User: The target is a DUF2829 domain-containing protein from Alphaproteobacteria.

Target sequence: MGMGRKGEDGDTASEDQTVVGPATFGLDFGDALRALKRGERVCRAGWNGKSMWLAKTPGSIVPATAASRTGALLAYVEAESVEEVRILPHIDMRAADGSLVIGWLASQTDMLAEDWMIVPADAA

Starting nanobody, numbered sequentially: QLQLVESGGGLVQAGGSLRLSCTASGSTSVMGWFRQGPGKEREFVAYINVRSGITYYADSVKGRFTISRDNAKNTLYLQMNSLKSEDTAVYYCAARSLSDRYRTVWGKGTRVTVSS

The two are predicted to dock like this:
Amino acid sequence: MGMGRKGEDGDTASEDQTVVGPATFGLDFGDALRALKRGERVCRAGWNGKSMWLAKTPGSIVPATAASRTGALLAYVEAESVEEVRILPHIDMRAADGSLVIGWLASQTDMLAEDWMIVPADAA
Amino acid sequence: QLQLVESGGGLVQAGGSLRLSCTASGSTSVMGWFRQGPGKEREFVAYINVRSGITYYADSVKGRFTISRDNAKNTLYLQMNSLKSEDTAVYYCAARSLSDRYRTVWGKGTRVTVSS
């Protein structure tokens, strides 16, 4: 059994090459938007511990017959007399209390922040 | 390309302290620490914006861990006090180069084991 400095705990980790990957932390809002467009979830470091994150929902085209009997989609269908409705892409938020907010509104503080992070994908 | 060299990991008893170091071979815009515990995903620990000096901490480490940087040495530190068994993980240094804002460079990691 060879006994050198090999096999000791990781206090000697200086000899290996670094690994390069995509930018995932310390992002500005522009980079966070780019991540959202790629389908990634983002959060701010200041939201840490609250399980808050953002994700983009793609747009869709839905038939007017799929509109609920109430709500904004029905009101639109009735007002515009259309057979289809195009729903534009939007950003949604998992809020701190676990609810999903459809249509997140960025504050100027959010837009100017430089603490945006990519939330890792869940393990399979 | 930017290189990161980590050191300072080891075995420590609960309640103890340890200081991690990470030396960068070039200029960085942000530097930070992430960790991956057994069977867990990699998680944020702390980072510093190099230009502004503003620091950020995970809630689980606030008040116990301090991130700092020596600009002259291009070296990032993580002072870890009041260590707990749940702090056991491989700790990774991460940085973004000033010349490539689209890439994050990761170190190979340094192992920290907190025994009870």

Model: All structures and changes in binding here are computed predictions, unconfirmed by measurement.

User: Would the p.Gly32Trp/p.Ala95Tyr variant bind more weakly or more strongly than the starting parent?

Model: Much more weakly, by prediction. Binder Gly32 and Ala95 only graze target Phe25, and with both enlarged, no reliable binding pose emerges. There is probably too little room for at least one aromatic side chain.

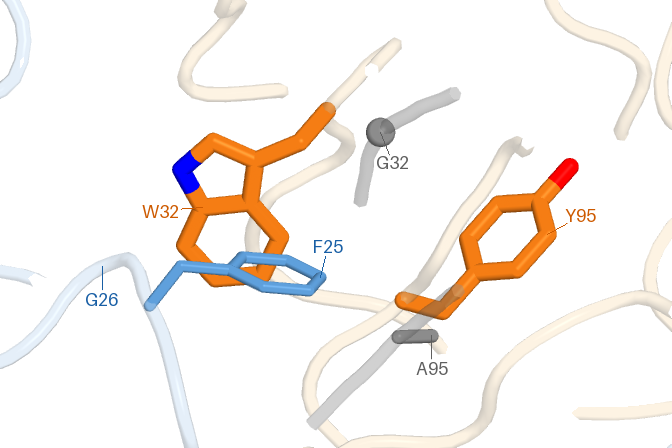
The p.Gly32Trp/p.Ala95Tyr edits near target Phe25 and Gly26, with old side chains gray, new ones orange and target residues blue. Throughout, dashed lines are the polar contacts of just the one model drawn; the text follows the consensus of the predictions, so the two can differ.

User: Does p.Tyr102Phe/p.Arg103Thr undermine what the parent does well?

Model: No, it improves predicted binding and becomes the parent. Binder residue 102 keeps its backbone hydrogen bond with target Ala23, and Thr103 rests against target Val20 as arginine did. These unchanged contacts neither explain the gain nor single out an edit.

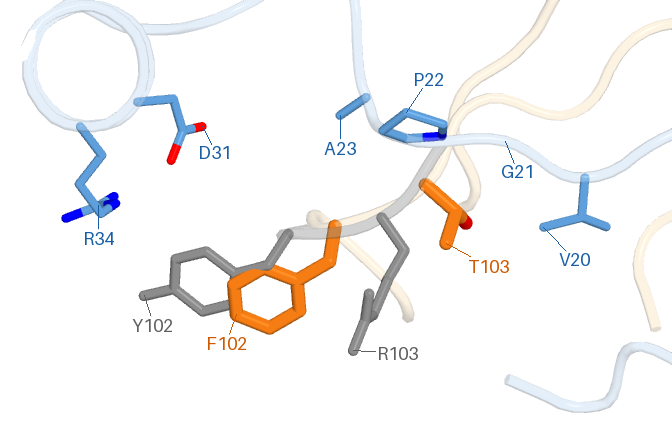
The p.Tyr102Phe/p.Arg103Thr edits near target Val20, Ala23, Asp31 and Arg34.

User: Does p.Arg96Tyr impair binding?

Model: Yes, predicted binding is severely impaired. Binder Arg96 lies against target Ala23 and Phe25 and hydrogen-bonds to the backbone of Phe25 and Gly26. Tyrosine yields no dependable pose, perhaps because its rigid ring cannot reproduce those bonds.

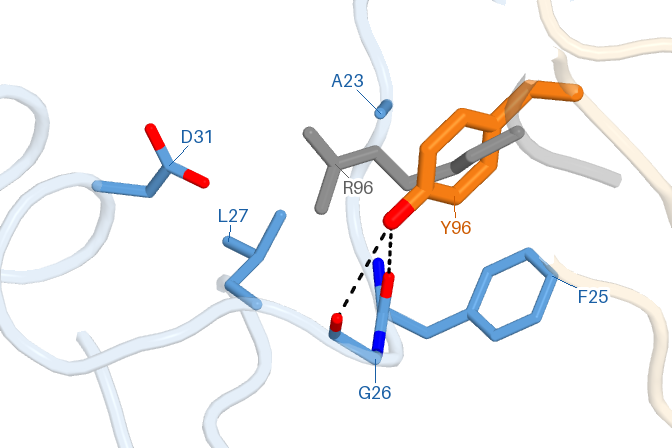
The p.Arg96Tyr edit near target Ala23, Phe25 and Gly26.

User: Is p.Val30Ile/p.Thr104Val a favourable change?

Model: No, it is predicted to be unfavourable. Binder Ile30 keeps valine's contacts with target Phe25 and Gly26. Val104 touches target Ala23, Thr24 and Phe25, but threonine's hydrogen bonds to Gly21, Pro22 and Thr24 disappear. The binder also shifts, trading contacts elsewhere. Losing the hydroxyl may be responsible, though neither edit is isolated.

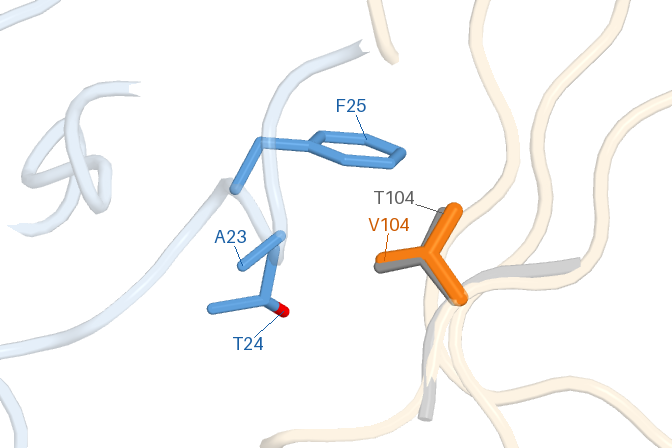
The p.Thr104Val edit near target Ala23, Thr24 and Phe25, with the old binder superimposed on the new pose.

User: With p.Thr104Asp, should we expect improvement?

Model: Yes, improvement is expected, and the edit is kept. Like threonine, binder Asp104 hydrogen-bonds to the backbone of target Gly21 and Thr24 and touches Phe25. It exchanges a bond to target Pro22 for contact with Ala23, while binder Arg96 stops packing against target Phe25. A small polar side chain seems to suit this exposed backbone, though aspartate's advantage is unclear.

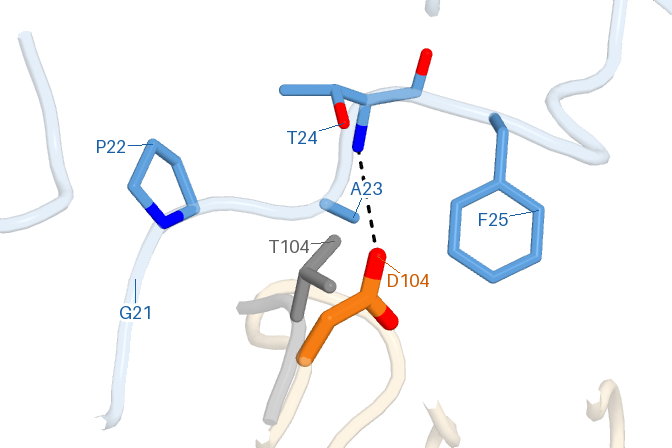
The p.Thr104Asp edit beside target Gly21 through Phe25.

User: Weaker or stronger: the binder with p.Phe102Tyr?

Model: Neither, by prediction, so the parent stays. The backbone bond with target Ala23 persists. Since this reversal is neutral, binder Thr103 probably accounts for the earlier pair's gain.

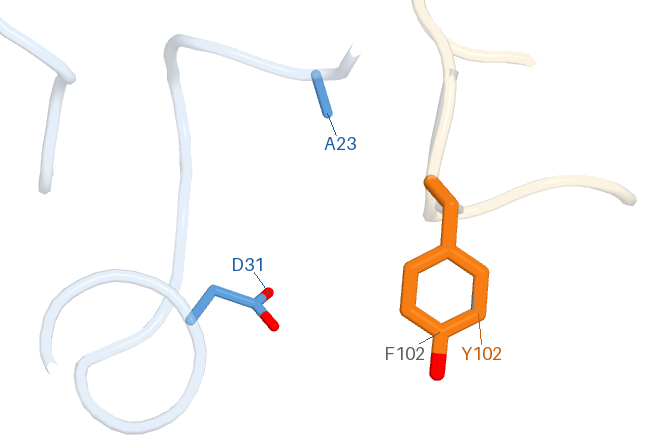
The p.Phe102Tyr edit near target Ala23 and Asp31.

User: Would p.Tyr47Phe make binding weaker or stronger than the parent's?

Model: Stronger, the prediction says, and it carries forward. Binder Phe47 retains tyrosine's contacts with target Phe25, Gly26, Ala45 and Asp115 and adds Met117. Shedding the hydroxyl may let the ring settle better into this largely nonpolar patch.

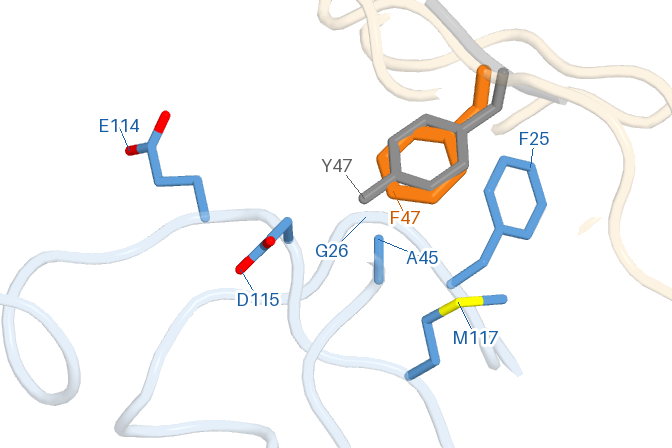
The p.Tyr47Phe edit among target Phe25, Gly26, Ala45, Asp115 and Met117.

User: Does p.Arg96Lys/p.Arg101Leu undermine the parent's strengths?

Model: Yes, predicted binding falls sharply. Binder Lys96 keeps the hydrogen bond to target Gly26 but loses the bond to Phe25 and the contact with Ala23. Binder Leu101 merely brushes target Ala23, giving up a salt bridge with Asp31 and proximity to the like-charged Arg34. New contacts from binder Val30 and Asp104 do not compensate. Either edit could be responsible.

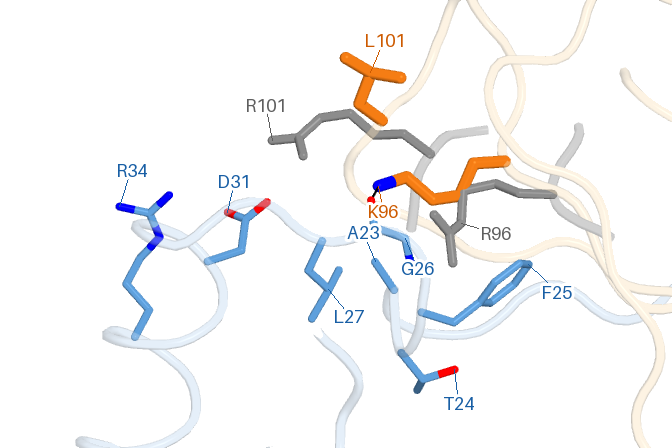
The p.Arg96Lys/p.Arg101Leu edits near target Ala23, Phe25, Gly26, Asp31 and Arg34.

User: Does p.Phe102Gly impair binding?

Model: No, predicted binding is left intact, and the parent stands. The bond with target Ala23 runs between backbones, so it apparently needs no side chain.

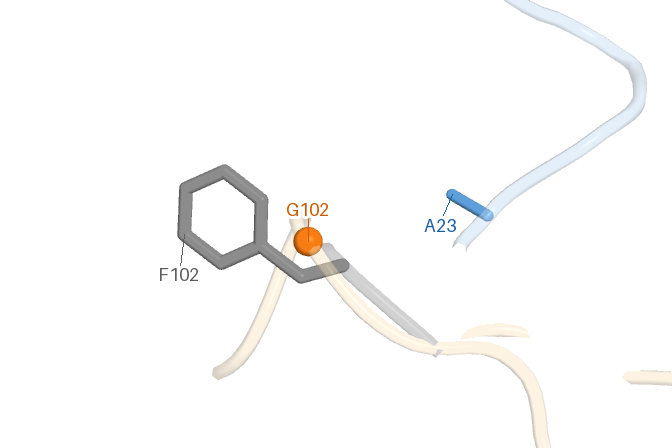
The p.Phe102Gly edit beside target Ala23.

User: Could you say whether p.Ser99Asn/p.Arg101Pro is favourable?

Model: It is predicted to be neutral and is not kept. Binder residue 99 makes no lasting target contact either way. Pro101 skims target Ala23 and forfeits the salt bridge with Asp31, perhaps offset by reduced repulsion from Arg34. This casts suspicion on binder Lys96 in the earlier pair, without proving it responsible.

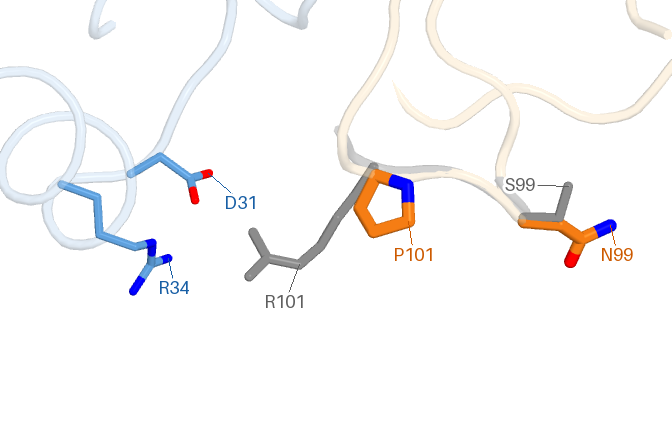
The p.Ser99Asn/p.Arg101Pro edits with target Asp31 and Arg34.

User: Should we expect p.Gly32Arg to improve the binder?

Model: No, expect a steep decline. Glycine sits at the edge of target Phe25, whereas arginine leaves no credible pose. As in the trial involving tryptophan here, crowding is a plausible cause.

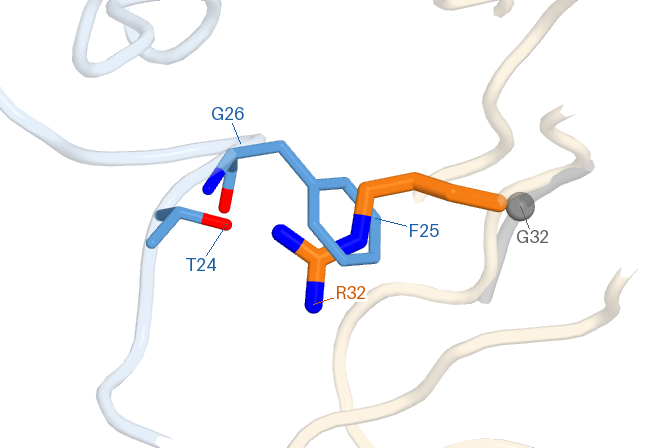
The p.Gly32Arg variant superimposed on the parent's pose, near target Thr24, Phe25 and Gly26.

User: Weaker or stronger with p.Val105Ser?

Model: Neither, as modelled, so valine stays. Binder Val105 leans on target Thr18, while serine only grazes Thr18, Val19 and Val20. That packing seems to contribute little.

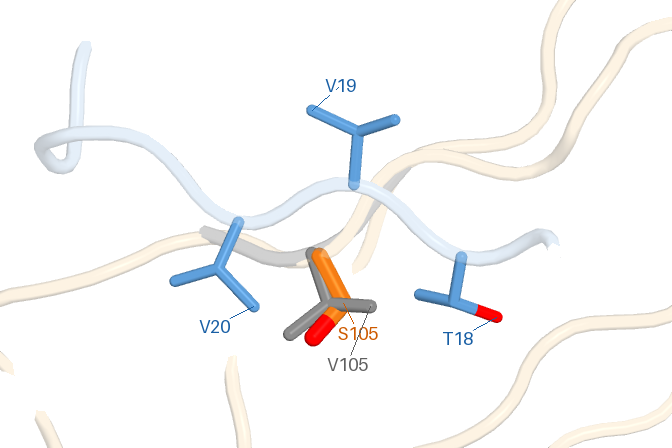
The p.Val105Ser edit beside target Thr18, Val19 and Val20.

User: Would the p.Arg96Phe variant bind more weakly or more strongly than the parent?

Model: Far more weakly, by prediction. Arginine touches target Ala23 and bonds to the backbone of Phe25 and Gly26, while this variant cannot be placed reliably. Phenylalanine's ring donates no hydrogen bonds, which probably matters here.

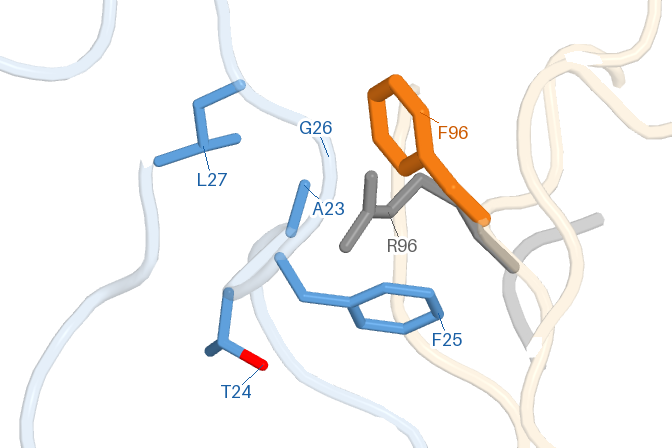
The p.Arg96Phe edit beside target Ala23 through Leu27.

User: Does p.Phe102Trp undermine what the parent achieves?

Model: No, predicted binding keeps pace, though the parent remains. The backbone bond with target Ala23 survives the larger ring. Binder Gln3 loses its hydrogen bond to target Thr18 without evident cost.

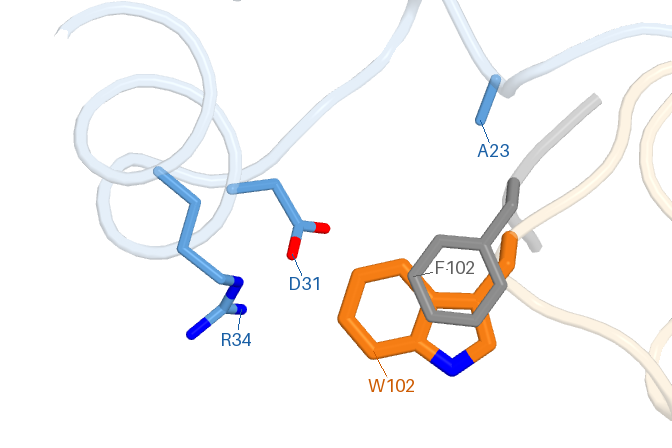
The p.Phe102Trp edit near target Ala23, Asp31 and Arg34.

User: Does p.Ala95Asp impair binding?

Model: Yes, predicted binding is greatly impaired. Both side chains scarcely reach target Phe25. Binder Glu41 approaches the like-charged target Asp122, while binder Arg96 and Asp104 gain contacts. These changes hardly explain so large a loss; burying a charge in a tight space might.

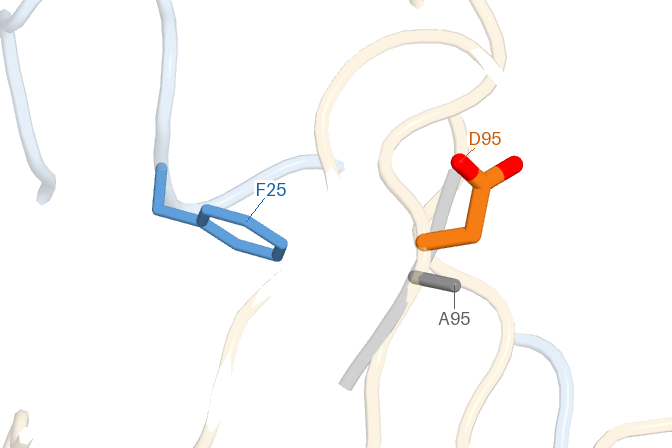
The p.Ala95Asp edit near target Phe25.

User: Is p.Phe102Leu favourable for binding?

Model: It is predicted to be neutral, leaving the parent unchanged. Leucine keeps the backbone bond with target Ala23, like every residue tried here.

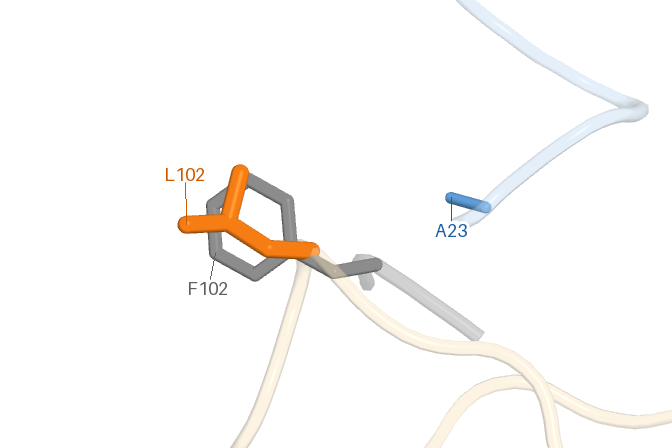
The p.Phe102Leu edit beside target Ala23.

User: Which design is best overall, and what does this target want?

Model: The best carries p.Tyr47Phe/p.Tyr102Phe/p.Arg103Thr/p.Thr104Asp. It is predicted to bind far better than the start, with a confidently modelled interface.

Its sequence: QLQLVESGGGLVQAGGSLRLSCTASGSTSVMGWFRQGPGKEREFVAFINVRSGITYYADSVKGRFTISRDNAKNTLYLQMNSLKSEDTAVYYCAARSLSDRFTDVWGKGTRVTVSS

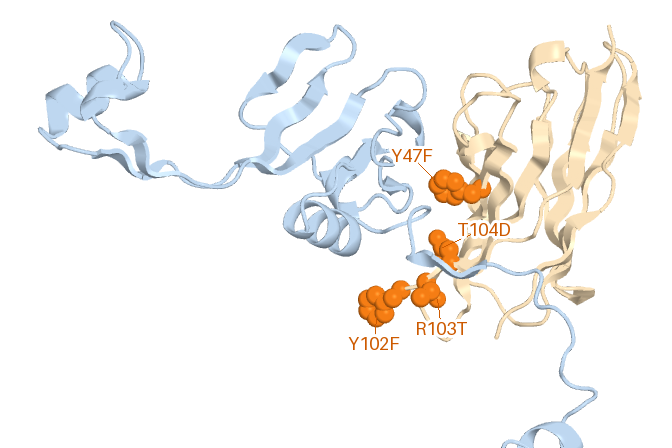
The whole final complex, with the target pale blue, the binder pale orange and side chains that differ from the start as orange spheres.

The predictions favour a nonpolar surface around target Phe25, supplied by binder Val30, Phe34, Phe47 and Ala94. Binder Phe34, Phe44 and Phe47 also cover target Met117, and phenylalanine outperforms tyrosine at 47.

They also favour hydrogen bonds along the target's backbone. Binder residues 102, 104 and 106 pair through their own backbones with target Ala23, Gly21 and Val19, while binder Arg96 bonds to target Phe25 and Gly26. The preferred binder side chains are arginine at 96, aspartate at 104 and probably threonine at 103.

Binder position 102 tolerates sizes from glycine to tryptophan, 105 accepts serine, and the salt bridge from 101 appears dispensable. The predictions argue against aromatic rings at 96, bulk at 32 and aspartate at 95. Lysine at 96, tyrosine at 95 and valine at 104 are also suspect, though each appears only alongside another edit.